Minibinder design against a colicin-like immunity protein

The starting design was a helical minibinder of 91 residues, docked mainly through its first and fourth helices against a self-protective colicin-like immunity protein from Flavobacteriaceae. Structures and binding effects were all predicted from computer models, and none was measured.

Target sequence, possibly a single domain: MEVRLKKNTIDYLLNALNRENEDIFLQLKLNEKSILDSAGYNFKIEEDLADVIRDWAMDKQQIVGFDEDYELTNEGEMLQEIIDKFYT

Starting binder sequence: SKPLSEESKEKIREIGLRMLGRLVERMRAQGISEEEIEEVVDIFLDALEKGLEDEEAVDKAIEIAKAMGTPAGFRLAVYLMLLRRLIRKLR

The two are predicted to dock like this:
Amino acid sequence: MEVRLKKNTIDYLLNALNRENEDIFLQLKLNEKSILDSAGYNFKIEEDLADVIRDWAMDKQQIVGFDEDYELTNEGEMLQEIIDKFYT
Amino acid sequence: SKPLSEESKEKIREIGLRMLGRLVERMRAQGISEEEIEEVVDIFLDALEKGLEDEEAVDKAIEIAKAMGTPAGFRLAVYLMLLRRLIRKLR
Repeated sequence: MEVRLKKNTIDYLLNALNRENEDIFLQLKLNEKSILDSAGYNFKIEEDLADVIRDWAMDKQQIVGFDEDYELTNEGEMLQEIIDKFYT
Repeated sequence: SKPLSEESKEKIREIGLRMLGRLVERMRAQGISEEEIEEVVDIFLDALEKGLEDEEAVDKAIEIAKAMGTPAGFRLAVYLMLLRRLIRKLR
């Protein structure tokens, strides 16, 4: 599948995976990146890897994604974009 | 509103059950009692089953989870909000 994320969201994803799950990070880095533009990245990803990343993002969303008033945090906004874009 | 296809229902069940597994692992790691974990599991599974036919069941479960007023209730409410978003997206 082909995915487009905002630049800050892809930077967040890459940094968080590099810290938290090097295996997924390396698999993602093996995928070709399209040309970066001012709005973000386009890249191809296998559907199995997309499912793994989405599941990781959903798990992280419940830890850091919502404040005490059930509003999305800044991290939560980026995680929600990942979750929404990685459905197969 | 549009009904979910059987394919979408199956995908929601699959994702929902993986979400529940992760939720239970997190609650155990935090030392939440097995009794409270069982309550959370029961609420989530009921919402998952009913939510495939009736989204209001998920809304009601979110309100129940919020009303618990505990860390487990907070996590349950967030997971149910993610489930509701999944259902809406695949409709």

The binder's first helix lay across target M58 and formed salt bridges with target D55 and D59. Its fourth helix ran from the target loop carrying F66 and Y70, past Q62, to D84 and Y87.

The first variant, R26Q/F74E/R85H, was predicted to bind much more weakly than the start, and no reliable pose emerged. It replaced the arginines paired with target D59 and D84, along with the ring lying against target F66, D67 and Y70. Losing the salt bridges may have mattered, but the mutations could not be judged separately.

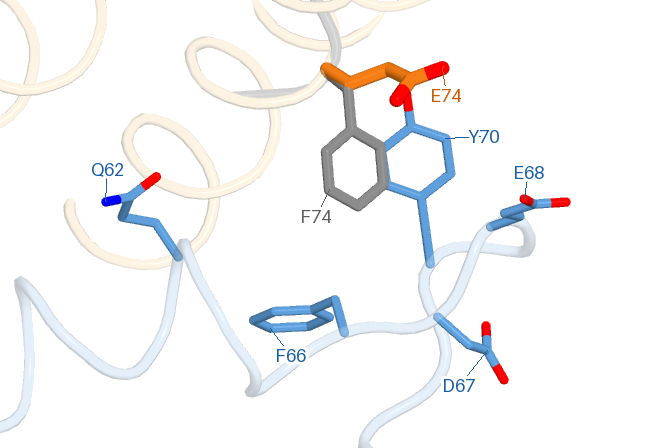
F74E is overlaid on the earlier pose near target F66, D67 and Y70, with the old side chain gray, the new one orange and target residues blue. Only one of the repeated predictions is pictured each time, with dashes for its possible hydrogen bonds; the description keeps to bonds found in a majority of the models.

M19Y/A77Y/K89S was also expected to hurt badly. Binder M19 had touched target M58, A77 had touched target Y70, and K89 had lain along target D84 and Y87. The variant could not be placed with confidence, so crowding by the new tyrosines was only a possibility.

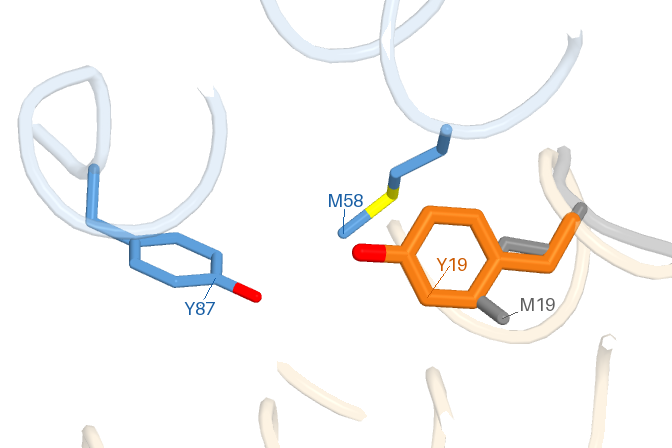
M19Y is overlaid on the earlier pose beside target M58 and Y87.

For V78I/R85F, the predicted effect was strongly negative, and the docking was uncertain. Binder V78 had nestled among target Q62, F66 and Y70, where even an extra methyl group might not fit. Phenylalanine at 85 also could not replace the salt bridge to target D84.

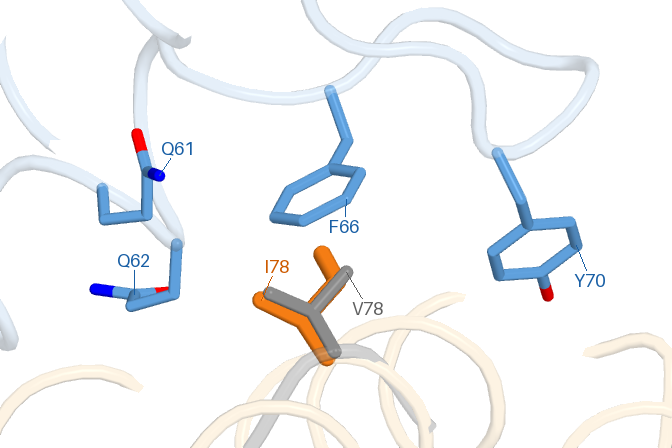
V78I is overlaid on the earlier pose among target Q61, Q62, F66 and Y70.

R18H/M81W was predicted to be very damaging, again without a dependable pose. It removed the arginine that paired with target D55, though that arginine also sat near the like-charged target R54. It also put a rigid double ring where a flexible methionine had met target F66 and Y70.

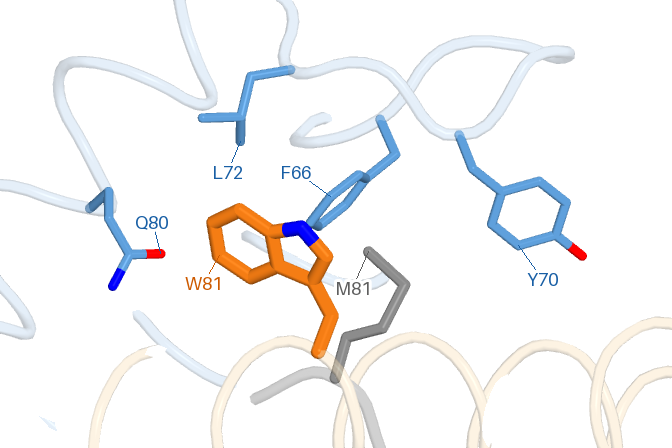
M81W is shown with target F66, Y70, L72 and Q80.

F74R/Y79M was predicted to improve binding and became the best design so far. Binder R74 retained the phenylalanine's contact with target Y70 and added hydrogen bonds to the backbone of target F66 and D67, plausibly a good use of a long hydrogen-bond donor. Binder M79 stayed against target Q62 but lost the tyrosine's hydrogen bond to target D59. Both mutations were carried forward.

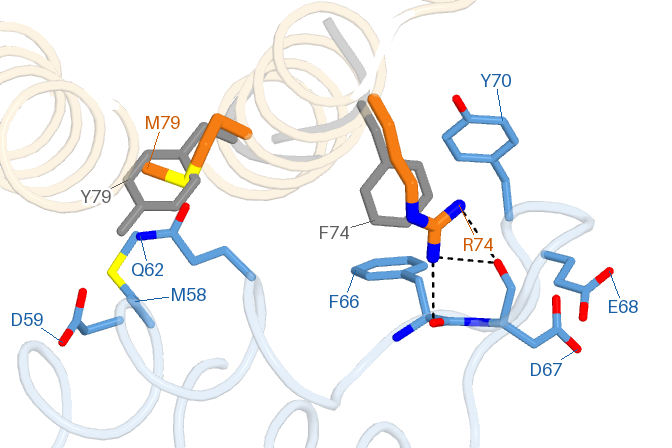
F74R and Y79M are shown with target D59, Q62, F66, D67 and Y70.

K11E/I15L/R74F was predicted to be tolerated, with no clear gain, and was not kept. Binder E11 lost the hydrogen bond to target T88, and L15 touched target Y87 but not M58. The restored F74 rested against target D67 and Y70 without the backbone bonds, suggesting that those bonds were not essential.

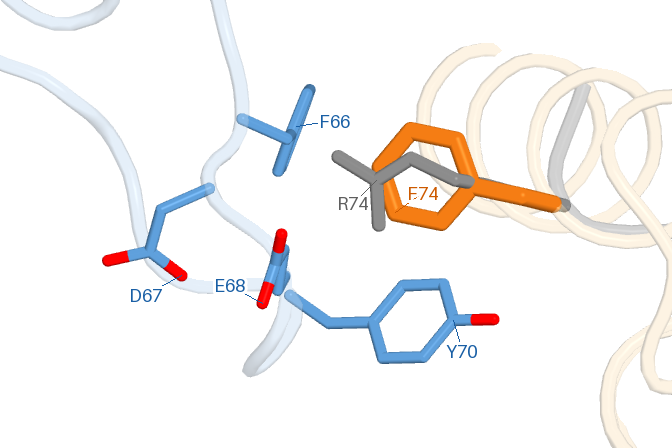
R74F is shown beside target F66, D67, E68 and Y70.

R26Q/A77S/L86F was expected to hurt. Binder Q26 reduced the salt bridge with target D59 to a hydrogen bond and left target I63, although binder R22 took up the charge pairing. Binder S77 and F86 still met target Y70 and Y87, respectively, while I15 lost target M58. Thinner hydrophobic contact may have contributed.

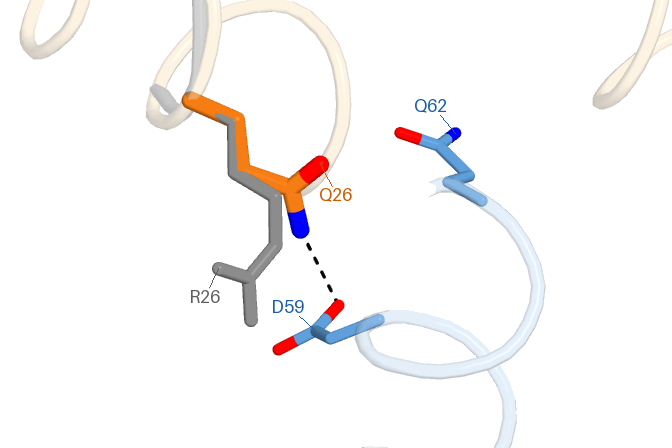
R26Q is shown near target D59 and Q62, with the old binder overlaid on the new pose.

M81W/R85D was predicted to impair binding severely. Binder W81 kept target F66 but traded Y70 for Q80. Binder D85 hydrogen-bonded to target Q80, yet placed a negative charge beside target D84, so an attraction probably became a repulsion.

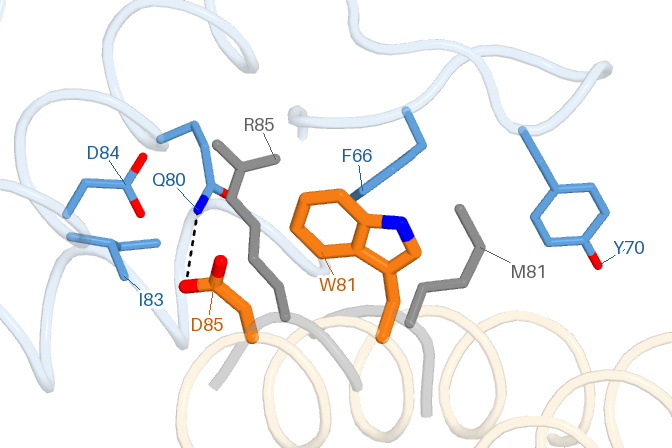
M81W and R85D are shown with target F66, Y70, Q80 and D84.

With K11R/L82F, binding was predicted to be far weaker. Binder R11 kept the bond to target T88 and gained a salt bridge to D51, but approached the target's positive R54. The ring at binder 82 met target M58 and I83, whereas leucine had met Q61 and F66. Either the repulsion or the added bulk could have been responsible.

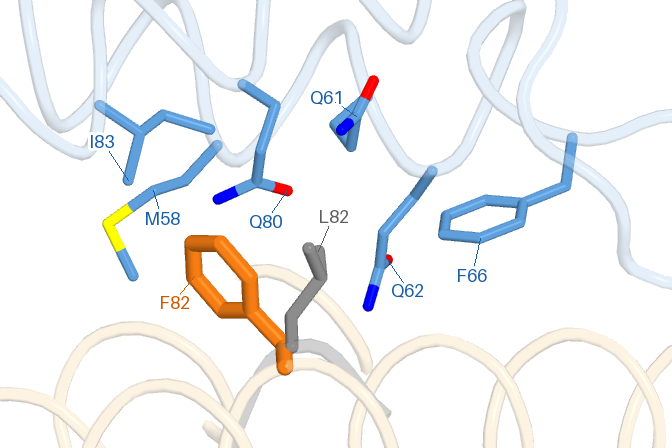
L82F is shown among target M58, Q61, F66 and I83.

V78H alone was predicted to be highly damaging and left no trustworthy pose. The space between target Q62, F66 and Y70 apparently suited a compact nonpolar side chain better than a larger, polar ring.

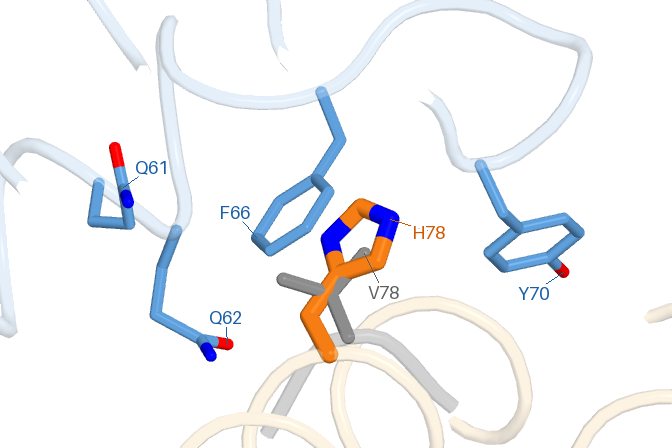
V78H is shown with target Q61, Q62, F66 and Y70.

K89Y made little predicted difference and was not adopted. Like the lysine, the tyrosine lay along target D84 and Y87, and it added a hydrogen bond to the backbone of D84. A positive charge therefore seemed unnecessary at this end of the binder.

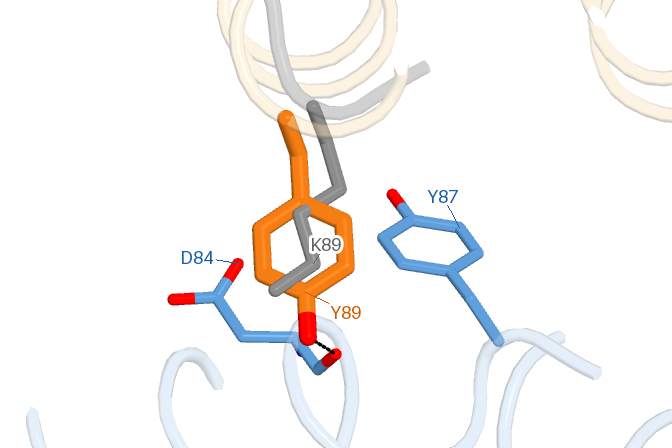
K89Y is shown beside target D84 and Y87.

The predicted effect of M79L/R85D was negative. Binder L79 only grazed target Q62, while D85 again bonded to target Q80 and sat close to the like-charged D84. Both variants containing R85D had now fared worse, pointing to a preference for arginine, though neither isolated it.

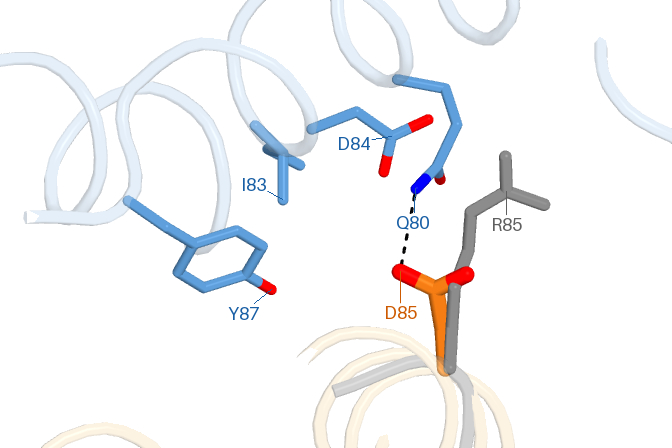
R85D is shown with target Q80, I83, D84 and Y87.

R74L/L86F was predicted to bind far more weakly, with no convincing placement on the target. Leucine at binder 74 could not hydrogen-bond to the target loop, and phenylalanine added bulk where L86 had met target Y87. Since F74 had been tolerated without those bonds, their loss was an incomplete explanation.

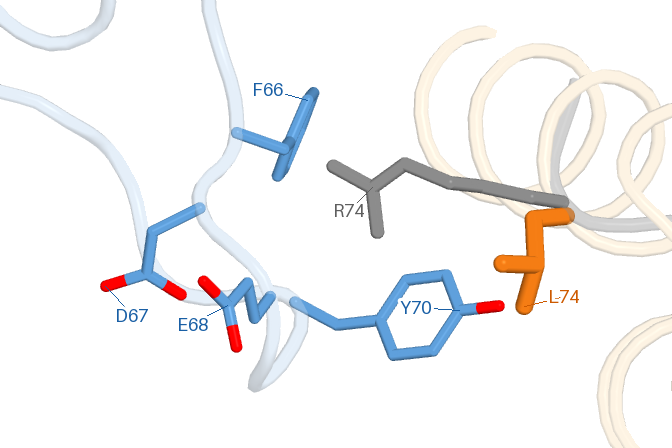
R74L is overlaid on the earlier pose near target F66, D67 and Y70.

K66L, in the binder's third helix, was expected to hurt greatly. The lysine had rested against target Y70, but the pose shifted and the leucine met target M58 instead. Binder I15, R18 and R26 lost their respective contacts with target M58, D55 and I63. The lysine may have helped set the binder's orientation.

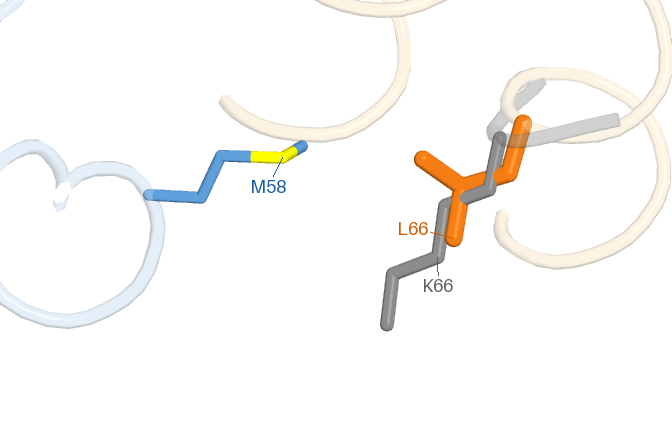
K66L is shown with target M58, with the old binder overlaid on the new pose.

L82Q was predicted to be advantageous and joined the best design so far. Where leucine had simply pressed against target Q61 and F66, glutamine hydrogen-bonded to target Q61, Q62 and the backbone of M58. An amide, which both donates and accepts hydrogen bonds, evidently suited this partly polar site. Elsewhere, binder R22 gained a salt bridge to target D59, while R26 and M79 lost touch with target I63 and Q62, respectively.

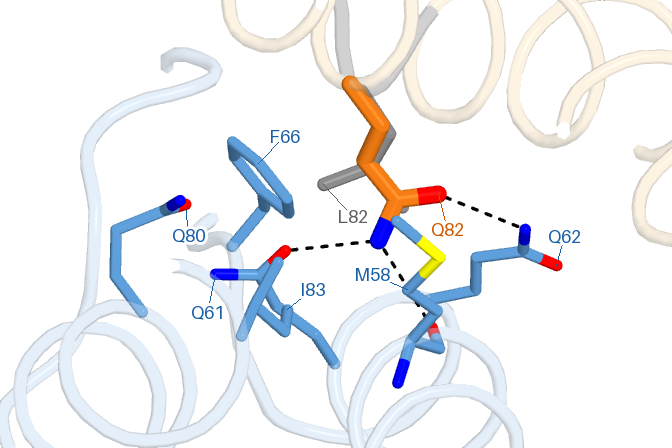
L82Q is shown among target M58, Q61, Q62 and F66.

R74D was predicted to be tolerated but brought no advantage, so arginine stayed. The aspartate gave up the bonds to the backbone of target F66 and D67 and hydrogen-bonded to target Y70 instead. This binder position seemed able to engage the loop with either charge.

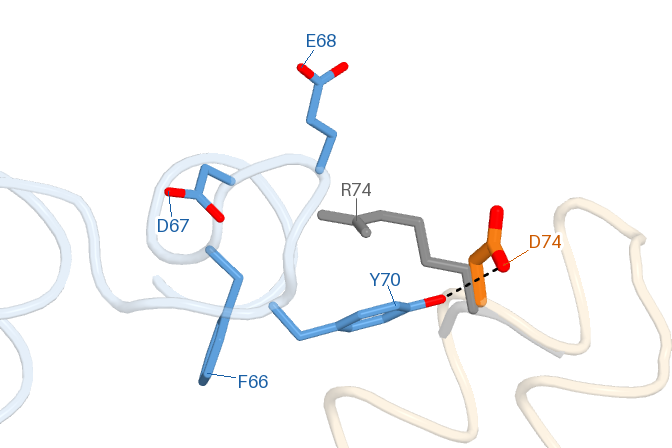
R74D is shown beside target F66, D67, E68 and Y70.

I15L/R75Q/L86R was predicted to bind more tightly, and all three mutations were kept. Binder L15 still met target M58 and Y87, and R86 still met Y87. Binder Q75 just brushed target Q62 and I63, where R75 had by then had no steady contact. Binder R26 now lay against target Q62 and I63, and M79 returned to Q62. These neighbors may explain the gain better than the mutated residues' own contacts, and no single mutation could be credited.

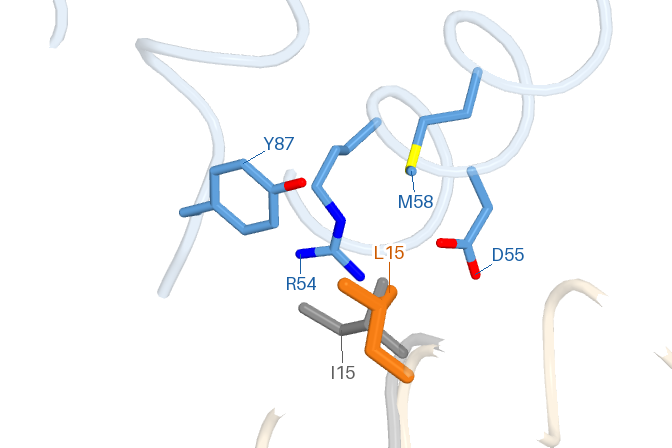
I15L is shown with target R54, D55, M58 and Y87.

R22M/R86E was predicted to impair binding sharply. Binder M22 touched target D55 and M58 but gave up the salt bridge to D59, and E86 made only glancing contact with target M58, I83 and Y87. Binder L15 lost target Y87, M19 lost target M58, and Q82 lost its backbone bond. Removing positive charge opposite an acidic surface may have loosened the whole patch.

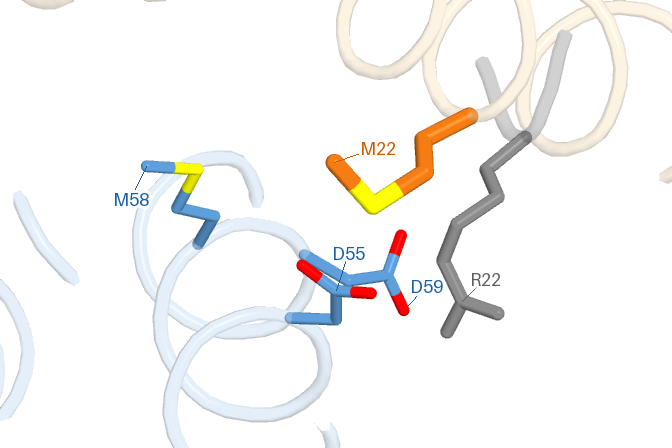
R22M is shown with target D55, M58 and D59.

For M19F/A77E, the predicted effect was strongly negative, and the pose was unresolved. A rigid ring replaced the methionine against target M58, and a longer, charged side chain replaced the alanine against target Y70. As with M19Y/A77Y/K89S, crowding was plausible but could not be assigned to either position.

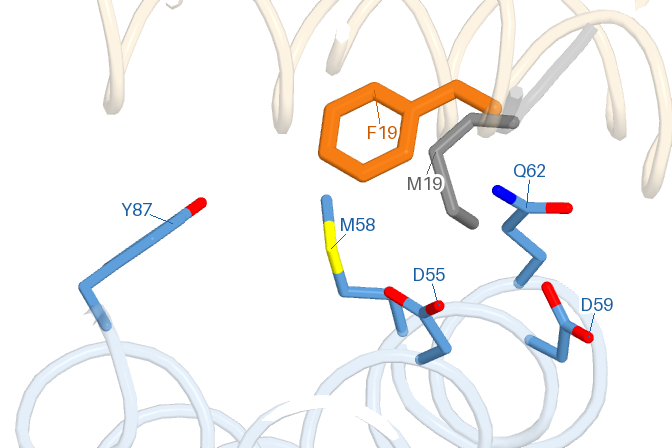
M19F is overlaid on the earlier pose near target D55, M58, D59 and Y87.

The best design overall carried I15L/F74R/R75Q/Y79M/L82Q/L86R. It was predicted to bind much more tightly than the start, with a confidently modelled interface.

Final binder sequence: SKPLSEESKEKIRELGLRMLGRLVERMRAQGISEEEIEEVVDIFLDALEKGLEDEEAVDKAIEIAKAMGTPAGRQLAVMLMQLRRRIRKLR

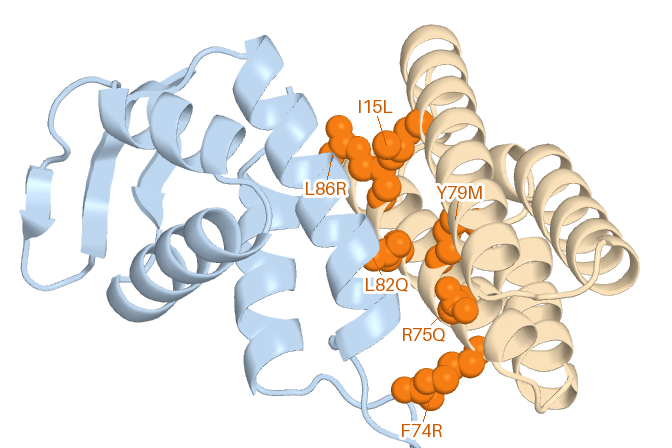
The final complex is shown with the target pale blue, the binder pale orange and the side chains that differ from the start as orange spheres.

Against this target, the predictions favored a close nonpolar fit with well-placed polar partners. Around target F66 and Y70, they favored binder V78, a small residue at 77, methionine at 81 and lysine at 66. Aliphatic side chains at binder 15 and 19 covered target M58, while L15 and R86 met target Y87. The clearest single gain came from glutamine at binder 82, bonding to target Q61, Q62 and the M58 backbone. Arginines at binder 18, 22 and 85 matched target D55, D59 and D84, with binder R26 and M79 lying against target Q62. Binder positions 74 and 89 allowed more variety.

The predictions argued most directly against histidine at binder 78 and leucine at 66. They also disfavored bulky rings at binder 19, 77, 81, 82 and 86, acids at 85 and 86, and removal of the arginines facing the target's aspartates, although that evidence came from combined mutations.